Student: The target is a phosphomannomutase, an enzyme that interconverts mannose phosphates. What is its binding site like?

Target sequence: MARDEKTIFLFDVDGTLSESRAKMPEKMGKMLESLRRKVRIGFVGGSDLAKQKEQVGDNILEIFDYGFPENGVSFYKNGTLESQEKIIDVLGEEFYKEFANFVLRYLSDIDLPIKRGNFIEYRNSMINISPIGRNCSREERMKFFELDKKEKFREKMVTAMRDRFKDSCLVFSIGGQISIDCFPKGWDKTYCLRHIKKEGVENVYFFGDMTMEGGNDYEIYNHKDVHGISVGNPDDTYRKVDQALKKIGLGGLEEN

Starting minibinder, 92 residues: GLTEEERKEREAKFFYKQVKELRKESVEKFAKKVPKDASPEEIEKMALNAEHLLRNQFDRMLDDYGDDLLPYAKEVLKEYKKLFREKVKELR

Co-folded model of the target and the binder:
Amino acid sequence: MARDEKTIFLFDVDGTLSESRAKMPEKMGKMLESLRRKVRIGFVGGSDLAKQKEQVGDNILEIFDYGFPENGVSFYKNGTLESQEKIIDVLGEEFYKEFANFVLRYLSDIDLPIKRGNFIEYRNSMINISPIGRNCSREERMKFFELDKKEKFREKMVTAMRDRFKDSCLVFSIGGQISIDCFPKGWDKTYCLRHIKKEGVENVYFFGDMTMEGGNDYEIYNHKDVHGISVGNPDDTYRKVDQALKKIGLGGLEEN
Amino acid sequence: GLTEEERKEREAKFFYKQVKELRKESVEKFAKKVPKDASPEEIEKMALNAEHLLRNQFDRMLDDYGDDLLPYAKEVLKEYKKLFREKVKELR
Repeated sequence: MARDEKTIFLFDVDGTLSESRAKMPEKMGKMLESLRRKVRIGFVGGSDLAKQKEQVGDNILEIFDYGFPENGVSFYKNGTLESQEKIIDVLGEEFYKEFANFVLRYLSDIDLPIKRGNFIEYRNSMINISPIGRNCSREERMKFFELDKKEKFREKMVTAMRDRFKDSCLVFSIGGQISIDCFPKGWDKTYCLRHIKKEGVENVYFFGDMTMEGGNDYEIYNHKDVHGISVGNPDDTYRKVDQALKKIGLGGLEEN
Repeated sequence: GLTEEERKEREAKFFYKQVKELRKESVEKFAKKVPKDASPEEIEKMALNAEHLLRNQFDRMLDDYGDDLLPYAKEVLKEYKKLFREKVKELR
């Protein structure tokens, strides 16, 4: 039977194809191989490609028809990088300079217990701001984390940035022990859907494990053009892929 | 002075302590937000939301440390769902 070229199964990796922060089991690799003969398959994750390879393997781009590291801001098709948007092209250099200057001025005016380097880390799809600087020691970051719970350095800074840049596309969230994440609105996992719409696909099934409000699968799981399927672990993913195939008339994973 | 192994063990102990306290604080914060008249379904939904927020926080913390602190975080990650399940039972 020929593959259904109008259907794609999209997978979050961490907690869906693998246990949290673990490597993908061999059974799941065999599942993907069987599934690909029936429908198009893709992966989507917030992390860069290198991080996705750590969990799935160096051959991840050979396994899937489509790869969406960084939520699809980097888009791979059949192993080839098809497009990569850069945050600077969205923000513009003049705006970014104004933003960077504001951050540096703000940090110069507050009394932090330490100041190291790399306060603003420019990345392809986001900007990481760390009030004490990212090249602090592990002990220094742990001490800052405890102090920040009391002093609210990051919470106050986020409030100031939201007020100053309220007319921009930027959103801000506190992350980890020392960081504030800054990225354009809409650069969550739904970003990948703009690429999928151009591929002649009519049916999109998304499998993810963090689908409740506040989880990083929430937006794509609930998207009006996506059949969201919530999973608890790789074994549950296997079962629900099998069920979805049967429901749409393509036969289960162990059927030809 | 400290050897490299002793320094790594000290860092791991601090990290483990911080992650355990964050887990405890997240469960307590969830419990305080639950309305007294909340249905069992509402309590479950709020618990799942809090679990997802905590996991996002853990993931961001671990992204900066690489694999050498991952074993300690995995232990904490395995138990956090259990703690939310226990708290849900108390609130019903």

Tutor: The binder's first helix lies against a target helix running from Arg138 to Lys149. Its second helix reaches target loops around Arg21, Gln177 and Asp209 to Gly215. All structures and binding outcomes here are computed predictions, not measurements.

Student: The first design combines N49D and Y65L. Binder Asn49 hydrogen-bonds to the target's Glu213 backbone, while Tyr65 rests against Arg138, Arg141 and Met142 and hydrogen-bonds to Gln177. Good or bad for binding?

Tutor: Good, by a large predicted margin, so both mutations carry forward. Asp49 touches target Met212. Leu65 keeps the tyrosine's neighbors without the bond to Gln177. A smaller nonpolar side chain may fit better there, but this pair alone cannot assign the credit.

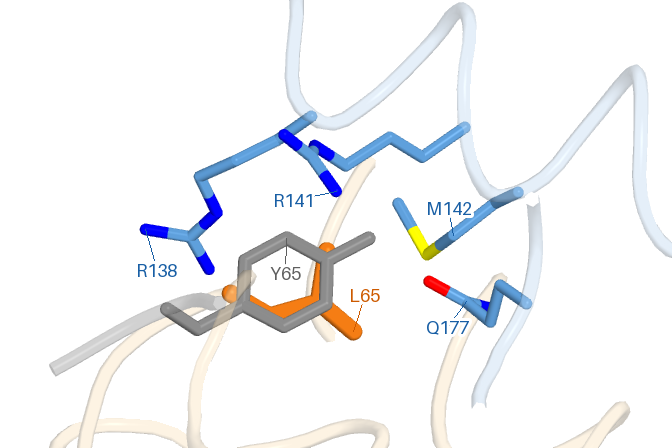
Y65L beside target Arg138, Arg141, Met142 and Gln177, with the old side chain gray, the new one orange and target residues blue. Only one of the repeated predictions is pictured each time, with dashes for its possible hydrogen bonds; the text follows the consensus of the predictions, so the two can differ.

Student: Binder Phe15 only grazes target Met142. Relative to the best design so far, would F15V be expected to raise or lower binding?

Tutor: Lower it, most likely, and by a lot. Valine also grazes Met142, so that contact doesn't explain the drop. Binder Phe14 and Gln18 lose contacts, suggesting that the ring helps position the first helix.

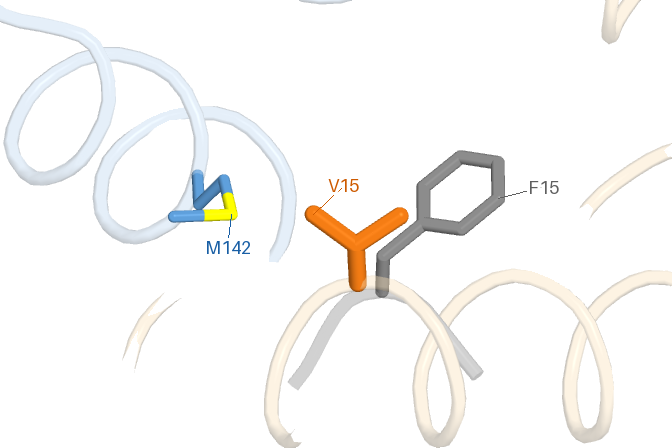
F15V beside target Met142.

Student: Binder Asp63 forms salt bridges with target Arg21 and Lys51. Could D63P boost binding?

Tutor: No, it is predicted to reduce binding. Proline touches Arg21 but makes neither bridge, and it may also strain the second helix.

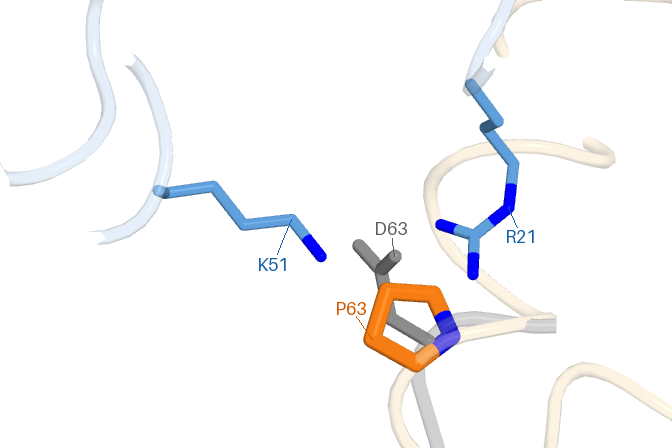
D63P with target Arg21 and Lys51.

Student: Binder Arg10 pairs with the negative charge of target Glu139. Is R10P good or bad for binding?

Tutor: Very bad, in the prediction. Pro10 makes no lasting contact with the target, and binder Glu11 loses its salt bridge to target Arg138. Lost charge and a disturbed helix could both contribute.

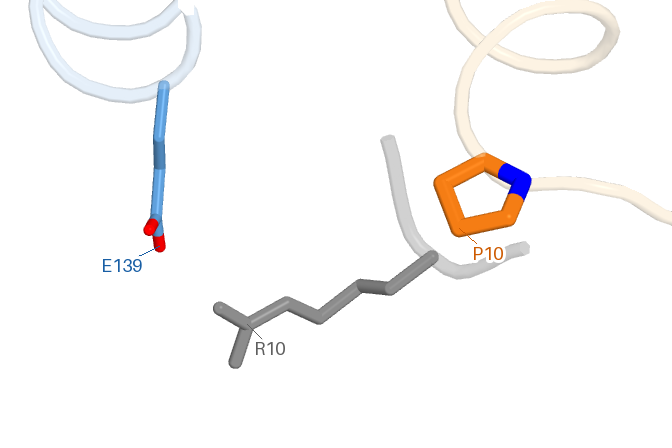
R10P near target Glu139.

Student: Another design changes that same arginine, along with binder Leu69, which leans on target Arg138. Would R10K with L69Q raise or lower binding?

Tutor: Lower it sharply, the model suggests. No reliable bound arrangement emerges, so there are no new contacts to read. Lysine's shorter reach or the loss of leucine's nonpolar surface might be responsible.

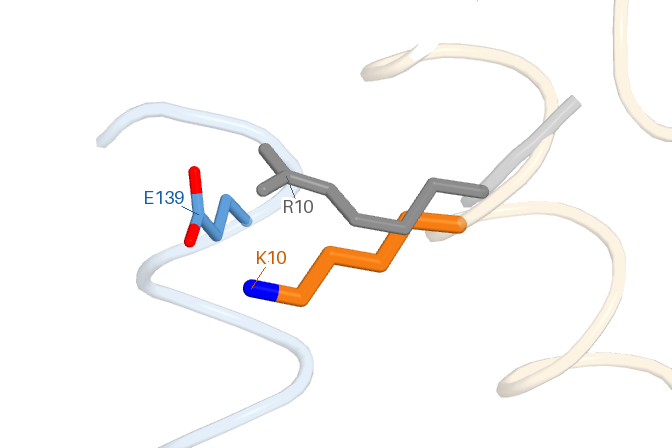
R10K near target Glu139.

Student: Could R10K with L22W strengthen binding? Besides the Glu139 bridge, this involves binder Leu22, which sits against target Phe145.

Tutor: No, predicted binding falls steeply, again with the binder's placement uncertain. Tryptophan may be too bulky. Both of these paired designs contain R10K, which makes it a suspect without isolating it.

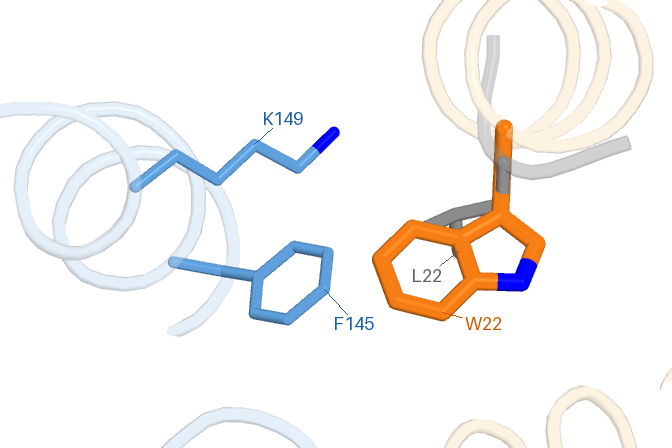
L22W with target Phe145 and Lys149.

Student: Binder Leu53 lies against target Met212 and Gly214. Good or bad for binding: L53H?

Tutor: Bad, as modelled. Histidine just brushes Met212 and loses Gly214. A flat, polar ring probably fits this loop less well than leucine does.

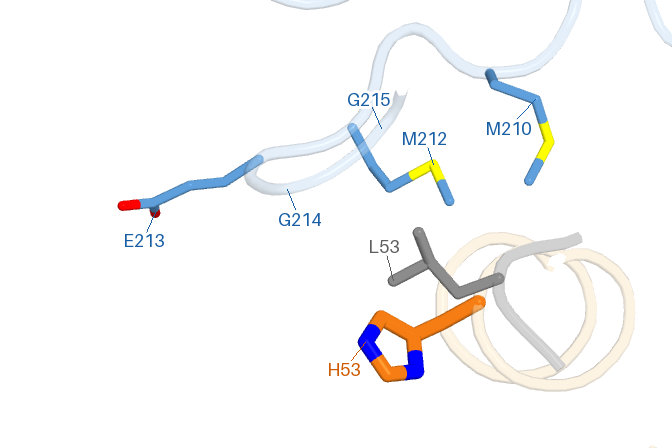
L53H beside target Met210, Met212, Glu213, Gly214 and Gly215.

Student: Binder Glu25 forms a salt bridge with target Lys149, and binder Asp49 touches Met212. Would E25D with D49K raise or lower binding?

Tutor: The prediction is lower binding. Lys49 still touches Met212, but Asp25 has no stable partner, plausibly because it is too short to reach Lys149. Reversing the charge at position 49 could matter too.

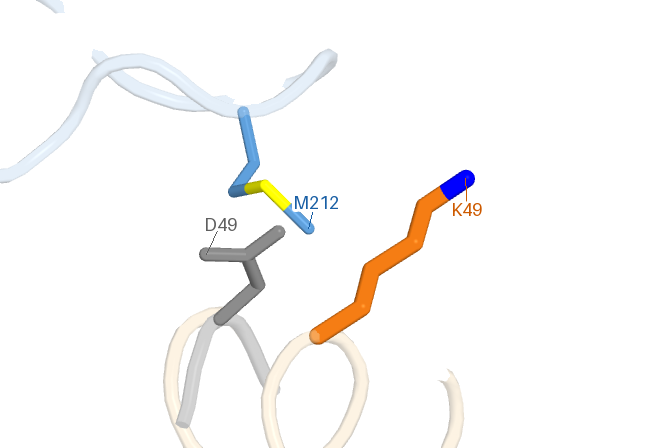
D49K beside target Met212.

Student: Binder Asn56 rests on target Met210. Could N56H boost binding?

Tutor: Yes, it is predicted to, and His56 joins the best design so far. It also rests on Met210, so the contacts offer no clear explanation. Perhaps the ring covers the methionine more fully than the amide does.

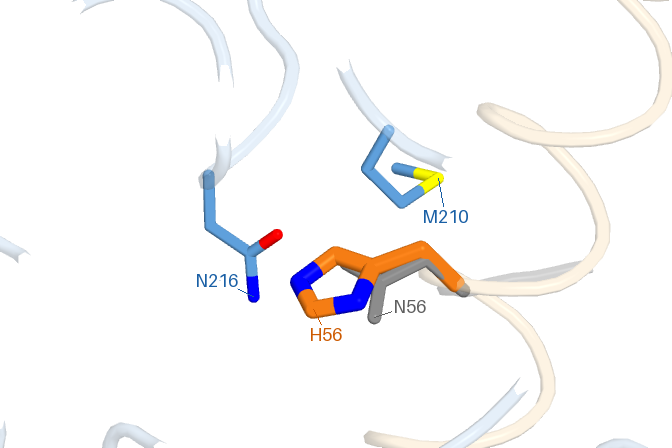
N56H with target Met210 and Asn216.

Student: Binder Leu65 sits among target Arg138, Arg141, Met142 and Gln177. Is L65Y, restoring the tyrosine, good or bad?

Tutor: Bad, with a large predicted loss and no dependable placement of the binder. This isolates position 65 and suggests that leucine contributes to the first design's gain. Tyrosine is accommodated in the starting design, but this spot seems to prefer something more compact.

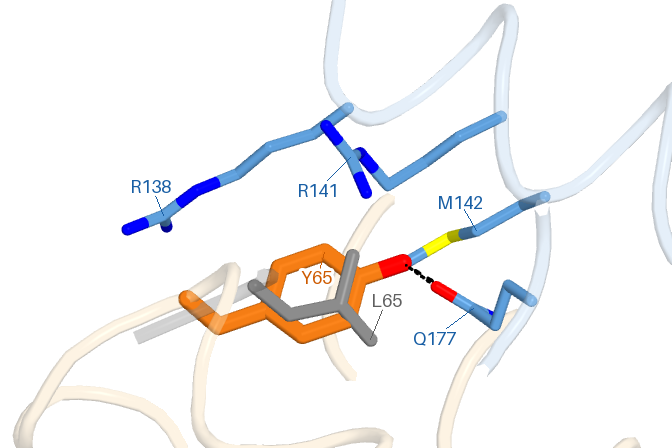
L65Y among target Arg138, Arg141, Met142 and Gln177.

Student: Binder Arg55 hydrogen-bonds to target Ser20 and forms a salt bridge with Asp209. Should we expect R55L to raise or lower binding?

Tutor: Lower it, according to the model. Leucine still touches Ser20 but makes neither polar interaction, which probably accounts for the loss.

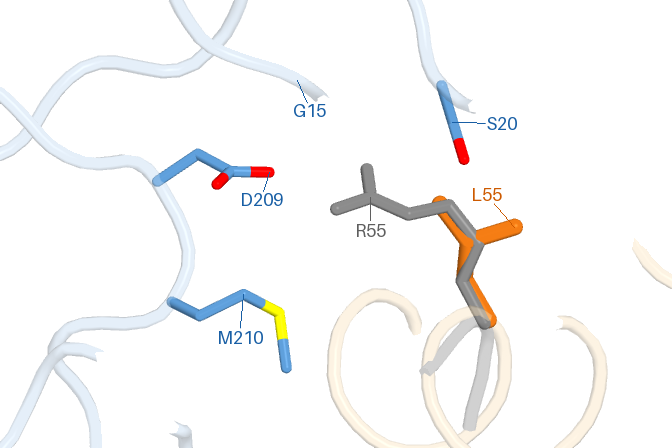
R55L with target Gly15, Ser20, Asp209 and Met210.

Student: Could R55P, replacing that same partner of Ser20 and Asp209, improve binding?

Tutor: No, computed binding is far weaker. Proline holds no steady contact, and binder His52 loses its hydrogen bond to the target's Asp209 backbone. Since leucine costs less, proline likely adds helix distortion to the loss of arginine's interactions.

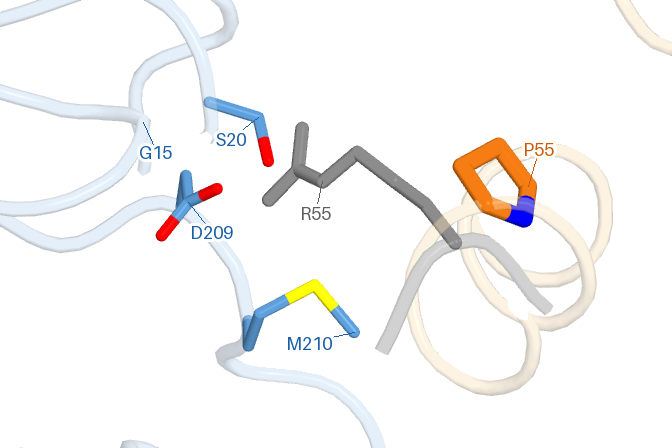
R55P with target Gly15, Ser20, Asp209 and Met210.

Student: Binder Arg60 touches target Gly175 and pairs with Asp181. Good or bad for binding: R60E?

Tutor: Neither; predicted binding is about level, so Arg60 stays. Glutamate hydrogen-bonds to the backbone of target Gly176, which may offset the lost salt bridge. A bridge seen in a structure need not be essential.

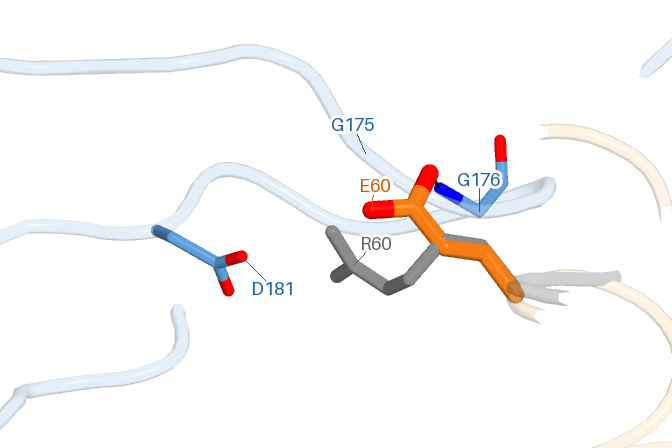
R60E near target Gly175, Gly176 and Asp181.

Student: Binder Asp59 hydrogen-bonds to target Ser20, forms a salt bridge with Arg21 and lies near Asp14. Would D59N raise or lower binding?

Tutor: It is expected to raise it, and the mutation is kept. Asn59 retains the bond to Ser20 and a backbone hydrogen bond to Arg21. The salt bridge goes, as does binder Arg55's hydrogen bond to Ser20, but relief from repulsion by target Asp14 probably outweighs both.

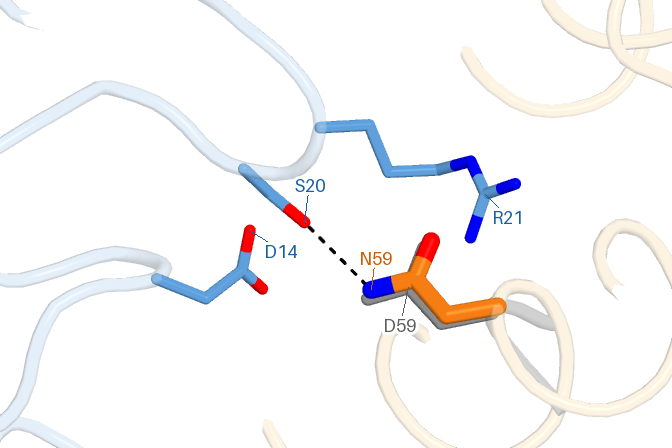
D59N with target Asp14, Ser20 and Arg21.

Student: Binder Phe14 lies across target Met142, Lys143 and Glu146, and binder Asp49 touches Met212. Could F14W with D49M boost binding?

Tutor: No, the pair is predicted to reduce it. Met49 still touches Met212, while Trp14 trades Lys143 for Phe145 and hydrogen-bonds to Glu146. Binder Gln18 loses its hold on Met142, so the larger ring may displace it, though either mutation could be at fault.

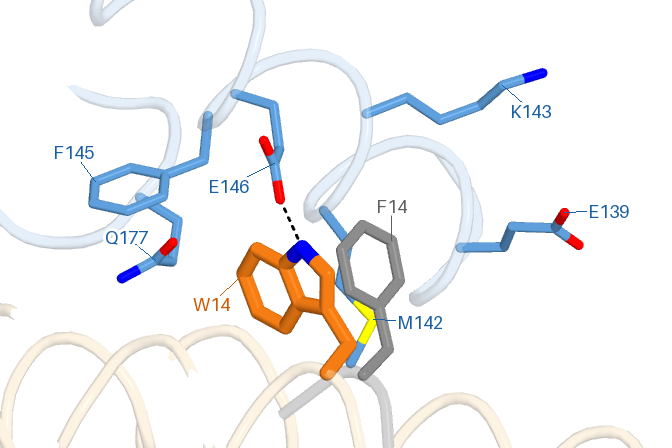
F14W beside target Glu139, Met142, Lys143, Phe145, Glu146 and Gln177.

Student: Which design is best overall?

Tutor: The one carrying N49D, N56H, D59N and Y65L. Its predicted binding is far better than the starting design's, and its interface is modelled with confidence.

Final sequence: GLTEEERKEREAKFFYKQVKELRKESVEKFAKKVPKDASPEEIEKMALDAEHLLRHQFNRMLDDLGDDLLPYAKEVLKEYKKLFREKVKELR

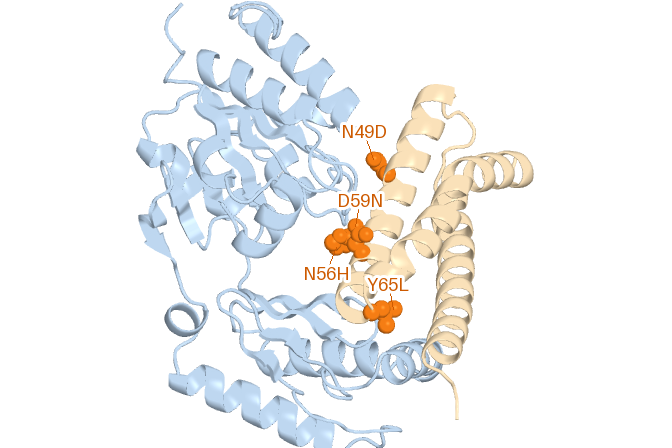
The whole final complex, with the target pale blue, the binder pale orange and side chains that differ from the start as orange spheres.

Student: So what does this target want from a binder?

Tutor: The predictions favor a compact, nonpolar leucine at binder position 65, against the target helix around Met142. Along the target's loops, they favor leucine at 53 against Met212, histidine at 56 against Met210, and a neutral hydrogen-bonding side chain at 59, near acidic Asp14. They also favor matched charges, with binder Arg55 facing Asp209 and binder Asp63 facing Arg21 and Lys51, although position 60 tolerates either charge.

On the binder's first helix, they support keeping Arg10 and Phe15, even though the latter hardly meets the target. The case for binder Phe14, Leu22, Glu25, Asp49 and Leu69 is less certain because it rests on paired mutations. They argue against proline at helical positions 10, 55 and 63, a negative charge at 59, and tyrosine at 65.